# Substitutions in an antibody Fv against a winged helix DNA-binding protein

The target is a winged helix DNA-binding protein from Longibaculum muris.

Target sequence: MTENKTLSNLSSVFDSATRIQIMASLTVSPLTYAQLKKICQVTDGKLFRHIDKLIEEGFIEFEKERNDDIKYKRHTIYQLTETGRDTFQQFMKLLMESMI

Starting antibody Fv, numbered sequentially along each chain: VH: QVQLTESGPGLVAPSQSLSITCTVSGFSLTIHAVHWVRQPPGKGLEWLVVIDRKGKEYYNSALKSRLSISKDNSKSQVFLKMNSLQTDDTAMYYCARGIIMLYWGQGTTLTVSS VL: DIELTQSPATLSVTPGDSVSLSCRASQSVSNFLHWYQQKSHESPRLLIKYASLPSSGIPSRFSGSGSGTDFTLSINSVETEDFGMYFCQQGRKPPYTFGGGTKLEIK

Predicted structure:
């Protein structure tokens, strides 16, 4: 991961309020897909796209109990990776510095 | 479905190097992390290393100088190498998948003896 | 590194007893604390994930509680198949250390 001192260079992930909300919520606890959907209040299509972006960037990871469980999508558990946690903390630091 | 199978040499002399392979099926190494965990006879579990989907590696602090992990995504294989083996490296070696290690292999025994 | 201290080292009980196993972390792991069961000659089996969430197929007599540094695995009415080793593990940050284990044995 490339570190820098500006919000604009940190990651395109932070161009989306929904992705910021996802990462912020995951700093507190791992969450299921159903919990994320309830928090973000977006359609499944939009949520899947945001989750895929976060996974692609390596900021979140997931676990599924069963591949063929009819509830497996709702029960997929997401958590921040170490990279995601560090990058979000840097985002929060830069944001706070802009607020002074 | 999801399977992990460890294979290794079984018996190795002190000061030699070890290579153990975890062969996986039912999932992709481009999606899931794989851990190595060992258990000396009659003792507890010791976490060794993980390689994540992106290839990032995190090591047991005490063993970092002797351990390396790598993988071949296309062959569905994860490799553990350990240098400078000692008798107290004798253990059952497991590979496990996931952030919560839901799926485990059956383990392979390594004995380090003259 | 985050150290996990499990107590007691051994619990001797009669089937039907209810027991609690303790795991204490040297620093906060939030709810990133997992419990595993290991029976003789078997691979470990995930029981409880994220402090309190049972893994699929785990009997309801197993439950977990706690957050931060103090965690408990409870077994209500121990059955004969429950005897074995129990390990906690933290998943908050690498290295993902295990506790030393608690042996549950028949009295």
């Amino acid at each position: 991961m490339t570190e820098n001192k500006t919000l604009s260079n940190l990651s395109s992930v932070f161009d989306s309020a929904t992705r910021i909300q996802i990462m912020a919520s995951l700093t507190v606890s791992p969450l299921t897909y159903a919990q994320l959907k309830k928090i973000c209040q977006v359609t499944d299509g939009k949520l899947f796209r945001h989750i895929d972006k976060l996974i692609e960037e390596g900021f979140i990871e997931f676990e599924k109990e069963r591949n063929d469980d009819i509830k497996y999508k709702r029960h997929t558990i997401y958590q921040l990776t170490e990279t995601g946690r560090d990058t979000f903390q840097q985002f929060m630091k830069l944001l706070m510095e802009s607020m002074i | 479905q999801v399977q992990l199978t460890e294979s290794g040499p079984g018996l190795v002399a002190p000061s030699q190097s070890l290579s153990i392979t975890c062969t996986v099926s039912g999932f992709s190494l481009t999606i899931h992390a794989v851990h190595w965990v060992r258990q000396p006879p009659g003792k507890g579990l010791e976490w060794l290393v993980v390689i994540d989907r992106k290839g990032k590696e995190y090591y047991n602090s005490a063993l970092k100088s002797r351990l390396s992990i790598s993988k071949d995504n296309s062959k569905s294989q994860v490799f553990l190498k350990m240098n400078s083996l000692q008798t107290d490296d004798t253990a059952m070696y497991y590979c496990a998948r996931g952030i919560i290690m839901l799926y485990w292999g059956q383990g392979t025994t390594l004995t380090v003896s003259s | 590194d985050i150290e996990l201290t499990q107590s007691p080292a051994t619990l001797s009980v009669t089937p039907g007893d209810s027991v609690s196993l303790s795991c204490r972390a040297s620093q906060s792991v939030s709810n990133f604390l997992h419990w595993y069961q290991q029976k003789s000659h078997e691979s470990p089996r995930l029981l409880i994930k994220y402090a309190s969430l049972p893994s699929s197929g785990i009997p309801s007599r197993f439950s977990g509680s706690g957050s931060g540094t103090d965690f408990t695995l409870s077994i209500n009415s121990v059955e004969t198949e429950d005897f074995g080793m129990y390990f906690c593990q933290q998943g908050r940050k690498p290295p993902y250390t295990f506790g030393g284990g608690t042996k549950l044995e028949i009295k």

Every structure and binding outcome here is a prediction from a modeled interface, not a measurement.

1. Light-chain K49L replaces a framework lysine that forms a salt bridge with target E65 and rests against target I77. Following this substitution, the antibody is predicted to bind more weakly, so the starting design remains the baseline. Leucine loses E65 and only grazes I77, which suggests that contact with the glutamate is worth keeping.

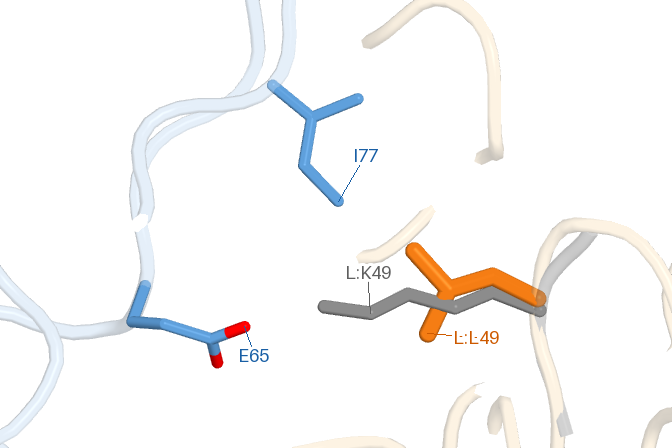
Light-chain K49L, with the old side chain in gray, the new one in orange, and target E65 and I77 in blue. Here and below, any dashes link polar atoms that lie close in one sampled model; the discussion ignores those that don't recur across predictions.

2. Light-chain F32Y adds a hydroxyl to a CDR-L1 ring that lies against target P30 and Q79. Predicted binding by this variant surpasses that of the baseline, and F32Y is carried forward. Tyrosine keeps both contacts and hydrogen bonds to target R85. Elsewhere, heavy-chain R97 gains a hydrogen bond to the backbone of target K64, and heavy-chain I99 meets target F62. The benefit may come from adding a polar group without disturbing the ring's fit.

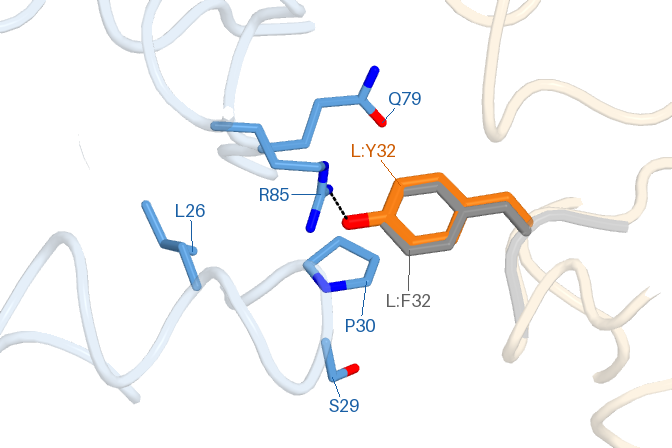
Light-chain F32Y with target L26, S29, P30, Q79 and R85.

3. Heavy-chain G26N adds a side chain in CDR-H1, where the glycine backbone hydrogen bonds to target N67. Introducing it leaves predicted affinity about the same, and the baseline keeps glycine. Asparagine makes the same backbone bond, and its side chain appears to add nothing to the interface.

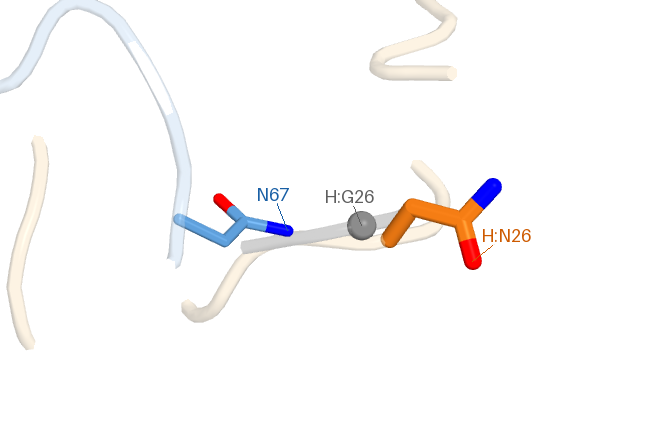
Heavy-chain G26N with target N67, the old binder overlaid on the new pose.

4. Light-chain Y32W enlarges the CDR-L1 ring that contacts target P30 and Q79 and hydrogen bonds to target R85. The computed binding outlook is strongly negative, and tyrosine stays. The variant cannot be placed reliably on the target, so its contacts are uncertain. One possibility is that the indole is too bulky for a space that accepts a single ring.

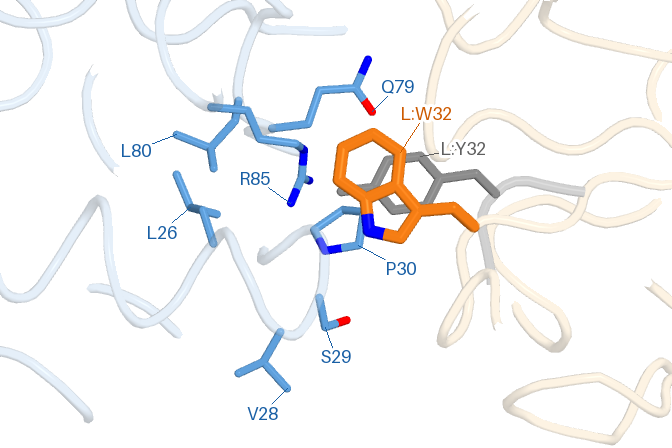
Light-chain Y32W with target L26, V28, S29, P30, Q79, L80 and R85.

5. Heavy-chain R53H changes a CDR-H2 arginine that hydrogen bonds to the backbone of target I55. Engineered into the baseline, it tightens predicted binding and is carried forward. Histidine keeps the bond and also packs against I55, while heavy-chain K54 settles against target G58 and light-chain S56 against target E65. Some hydrogen bonds disappear, including those from light-chain Y32 to target R85 and from heavy-chain R97 to target K64. A shorter, largely neutral side chain may allow closer packing that outweighs these losses.

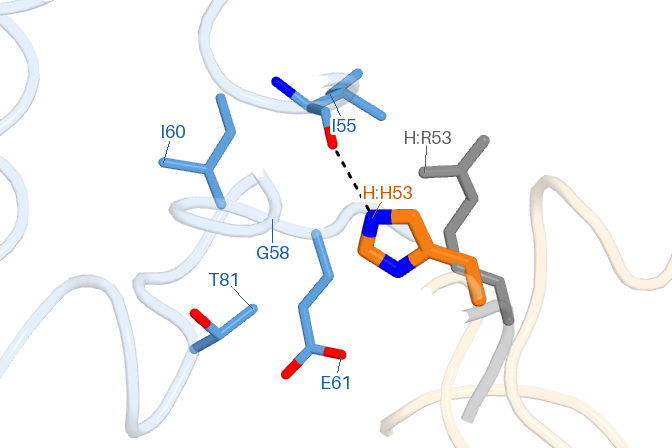
Heavy-chain R53H with target I55, G58, I60, E61 and T81.

6. Heavy-chain H53M swaps that histidine, with its hydrogen bond and packing at target I55, for a flexible nonpolar residue. After the change, the antibody is expected to bind about as strongly as before, so histidine remains. Methionine lies against target G58, E61 and T81, and heavy-chain I31 picks up I55. Since both histidine and methionine do well here, packing without arginine's charge and length may matter more than the hydrogen bond.

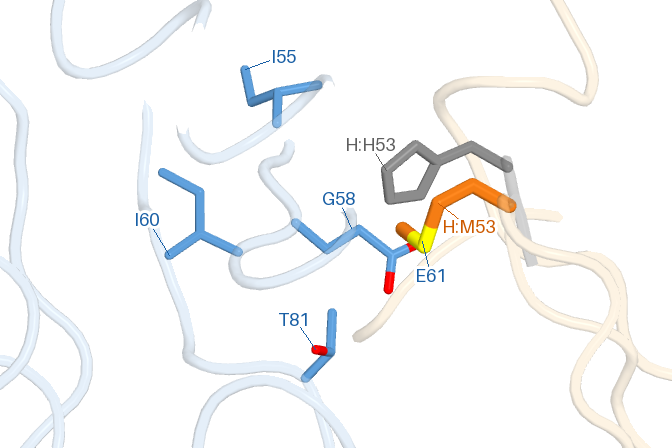
Heavy-chain H53M with target I55, G58, I60, E61 and T81.

7. Light-chain S56Q lengthens a CDR-L2 serine that touches target E65 and bonds to it through its own backbone. Modeled binding resembles that of the baseline, which keeps serine. Glutamine retains these interactions and reaches target R66, and the bond from light-chain Y32 to target R85 returns. The backbone bond, available to either residue, may be what counts at this position.

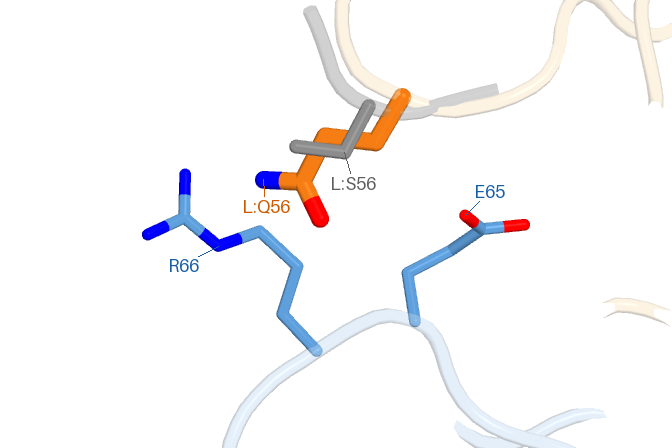
Light-chain S56Q with target E65 and R66.

8. Heavy-chain R97D reverses the charge of a CDR-H3 residue that forms a salt bridge with target E63 and a hydrogen bond with target N67. Introducing it sharply lowers predicted affinity, and arginine stays. Aspartate makes no stable contact with the target, and heavy-chain I99 loses target F62. Hydrogen bonds gained elsewhere do not compensate. The likely cause is the lost salt bridge, made worse by placing a negative charge near the target's acidic E61, E63 and E65.

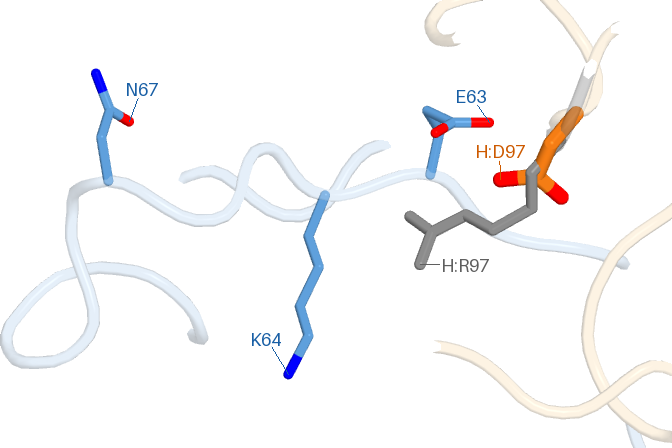
Heavy-chain R97D with target E63, K64 and N67.

9. Heavy-chain D52E adds a methylene to a CDR-H2 aspartate that has no consistent contact with the target. The predicted effect on binding is positive, and D52E joins the baseline. Glutamate hydrogen bonds to the backbone of target E82 and T83 and to the T83 side chain. Nearby, heavy-chain H32 and the backbone of heavy-chain A33 gain bonds to target E61, although heavy-chain K54 loses its bond to target E56 and heavy-chain I99 loses some packing. The extra length probably lets the carboxylate reach the start of a target helix, where exposed backbone amides suit a negative charge.

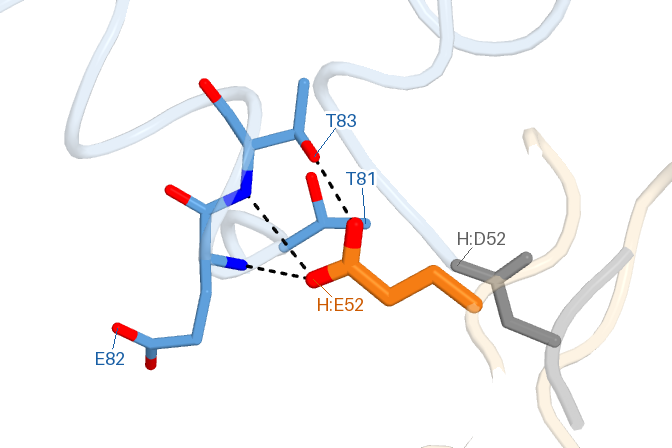
Heavy-chain D52E with target T81, E82 and T83.

10. Light-chain S55I removes a CDR-L2 hydroxyl that hydrogen bonds to target E65. Built into the baseline, it roughly preserves modeled binding and is not kept. Isoleucine packs against E65 instead, so the added surface contact may offset the missing bond.

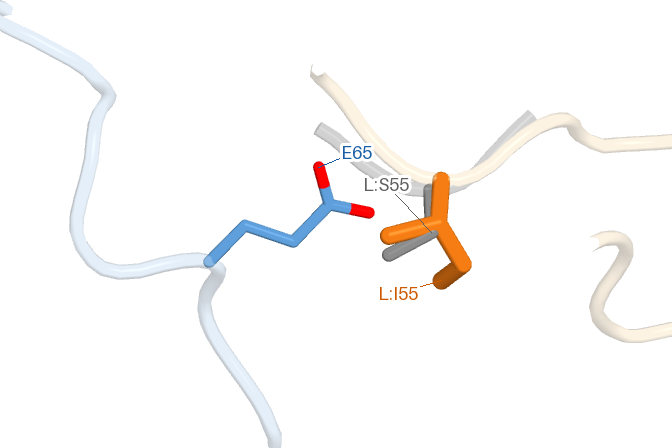
Light-chain S55I with target E65.

11. Light-chain P94Y puts an aromatic ring in CDR-L3, where proline rests against target E82. With this substitution, the antibody is predicted to bind about as strongly as before, and proline stays. Tyrosine contacts the same glutamate and finds no new partner, suggesting that there is room for bulk here but little use for it.

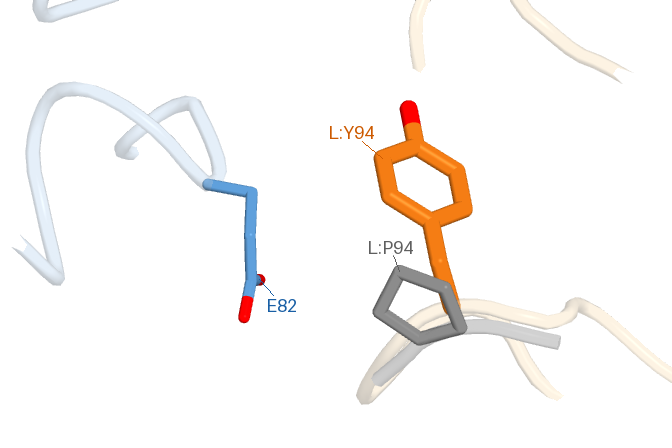
Light-chain P94Y with target E82.

12. Heavy-chain Y58F takes the hydroxyl off a CDR-H2 tyrosine that also lies against target E82. The variant's computed binding is close to that of the baseline, which is unchanged. Phenylalanine keeps the contact, so the ring seems sufficient for this position's role.

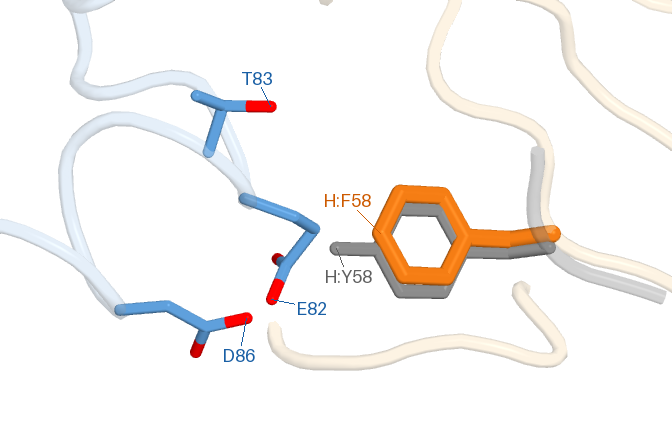
Heavy-chain Y58F with target E82, T83 and D86.

13. Light-chain Y96R places a positive charge in CDR-L3, where tyrosine hydrogen bonds to target E82. Introducing it keeps predicted affinity about level, and tyrosine is retained. Arginine forms no salt bridge with E82 and only brushes target Q79. Meanwhile, heavy-chain E52 packs against E82 and heavy-chain Y58 bonds to target D86, which may cover the loss. Putting opposite charges near each other does not guarantee that they pair.

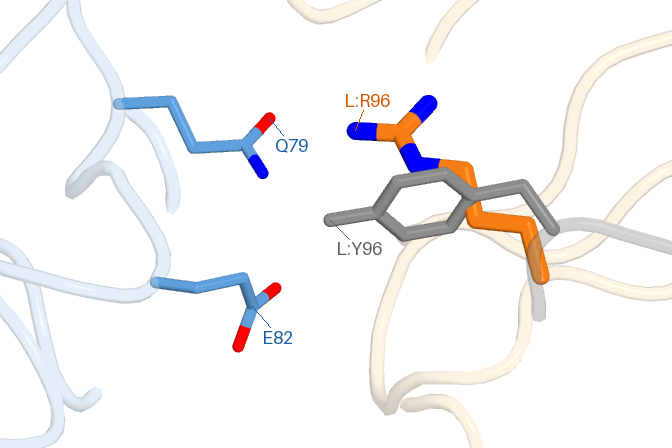
Light-chain Y96R with target Q79 and E82.

14. Light-chain N31T replaces a CDR-L1 asparagine that sits against target P30. The computed binding outlook is neutral, so asparagine stays. Threonine makes only glancing contact with P30, which suggests that this packing contributes little.

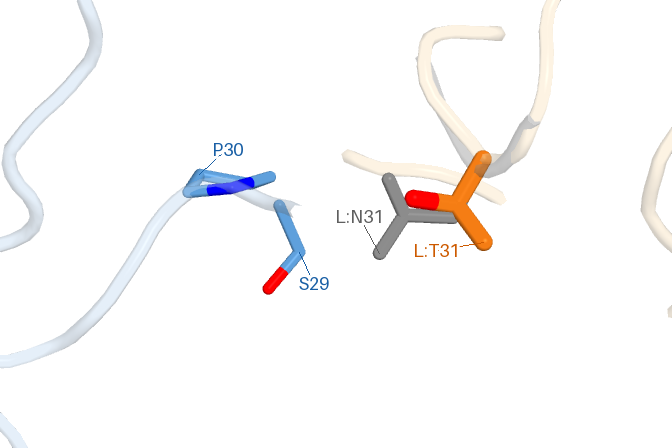
Light-chain N31T with target S29 and P30.

15. Heavy-chain I100V trims a CDR-H3 isoleucine that contacts target E63. In the baseline, the substitution is expected to preserve binding, and it is not adopted. Valine still reaches E63, and neighboring heavy-chain I99 regains target F62. A smaller branched side chain appears to do the same job.

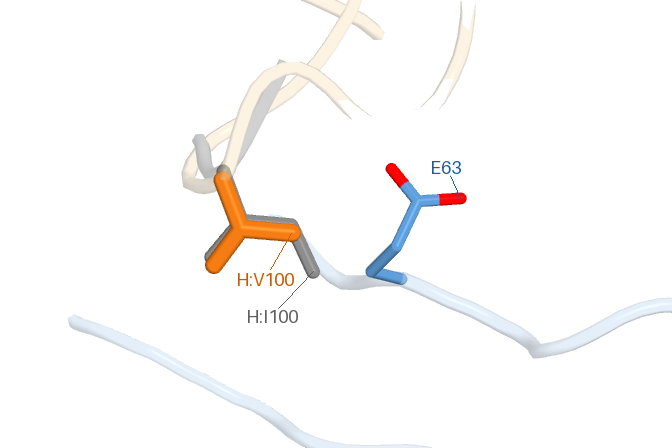
Heavy-chain I100V with target E63.

16. Light-chain Y32P removes the CDR-L1 aromatic ring, which in the current baseline packs against target P30 and Q79. Following this change, the antibody is predicted to bind more weakly, and tyrosine stays. Proline loses P30 and scarcely reaches Q79, while light-chain K49 loses target I77. New bonds from heavy-chain Y58 to target T83 and D86 do not make up the difference. Lost ring packing is the likely cause, though proline may also constrain the loop.

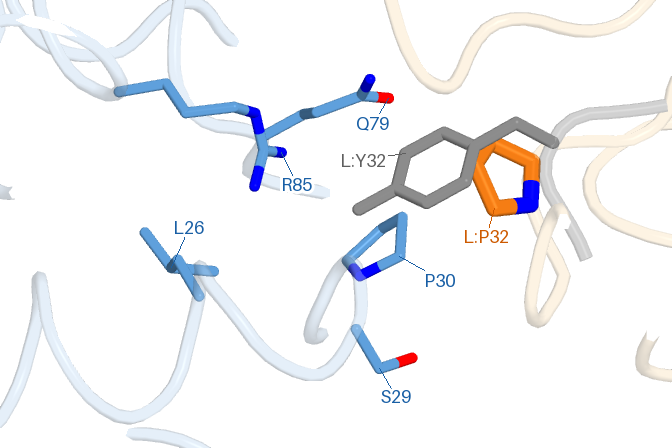
Light-chain Y32P with target L26, S29, P30, Q79 and R85.

17. Light-chain P94A exchanges the CDR-L3 proline beside target E82 for a small residue with a free backbone amide. Predicted binding resembles that of the baseline, and proline is kept. Alanine maintains the packing and adds a backbone hydrogen bond to E82, while heavy-chain Y58 bonds to target T83. The contacts do not explain why these additions bring no gain.

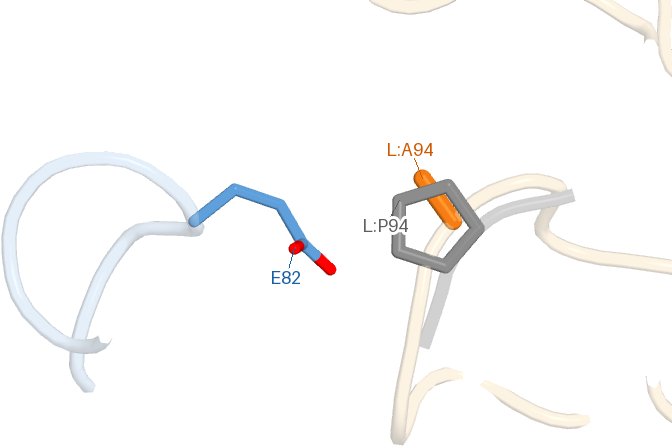
Light-chain P94A with target E82.

18. Light-chain K49Y puts an aromatic residue in place of the framework lysine that pairs with target E65 and touches target I77. Introducing it leaves modeled affinity about the same, and lysine stays. Tyrosine gives up the salt bridge and I77 but packs against E65, while the packing of light-chain S56 shifts from target E65 to R66. Taken with the leucine variant, this suggests that reaching E65 matters more than carrying a positive charge.

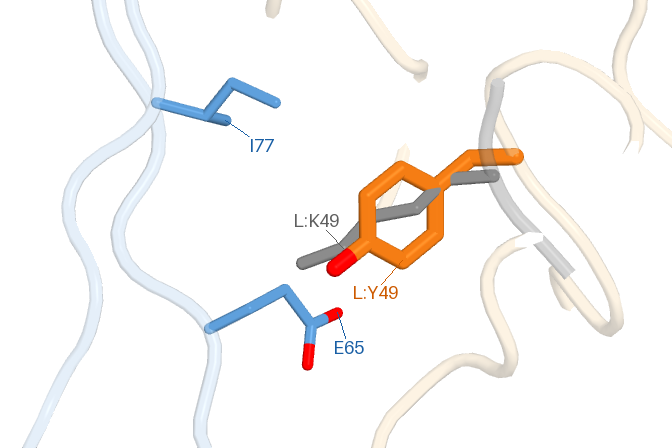
Light-chain K49Y with target E65 and I77.

The best design combines light-chain F32Y with heavy-chain D52E/R53H. It is predicted to bind far better than the starting antibody, and its interface is modeled with confidence.

Final sequence: VH: QVQLTESGPGLVAPSQSLSITCTVSGFSLTIHAVHWVRQPPGKGLEWLVVIEHKGKEYYNSALKSRLSISKDNSKSQVFLKMNSLQTDDTAMYYCARGIIMLYWGQGTTLTVSS VL: DIELTQSPATLSVTPGDSVSLSCRASQSVSNYLHWYQQKSHESPRLLIKYASLPSSGIPSRFSGSGSGTDFTLSINSVETEDFGMYFCQQGRKPPYTFGGGTKLEIK

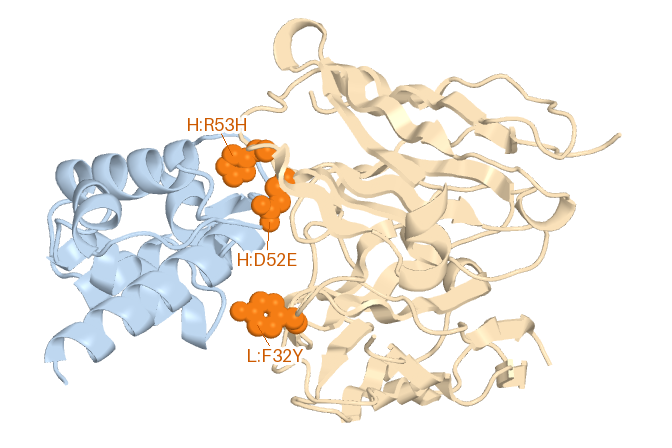
The final complex, with the target in pale blue, the binder in pale orange, and the side chains of light-chain F32Y and heavy-chain D52E/R53H as orange spheres.

The predictions favor a binder that engages the target's acidic stretch from E61 to E65. Heavy-chain position 97 is best left as arginine, paired with target E63. Light-chain position 49 appears to need a side chain that reaches target E65, whether through lysine's salt bridge or tyrosine's packing. Against target P30 and Q79, light-chain position 32 favors a single aromatic ring. Tyrosine does best of those tried, although its hydrogen bond to target R85 comes and goes and is absent from the final model.

In CDR-H2, the predictions favor glutamate at heavy-chain position 52, long enough to reach the helix backbone at target E82 and T83. Next to it, heavy-chain position 53 suits a largely neutral residue, histidine or methionine, that packs near target I55 and G58. Heavy-chain positions 26, 58 and 100 and light-chain positions 31, 55, 56, 94 and 96 tolerate the substitutions tried without a predicted gain.

The changes to avoid most, by these predictions, are aspartate at heavy-chain position 97 and tryptophan at light-chain position 32, followed by proline at light-chain position 32 and leucine at light-chain position 49.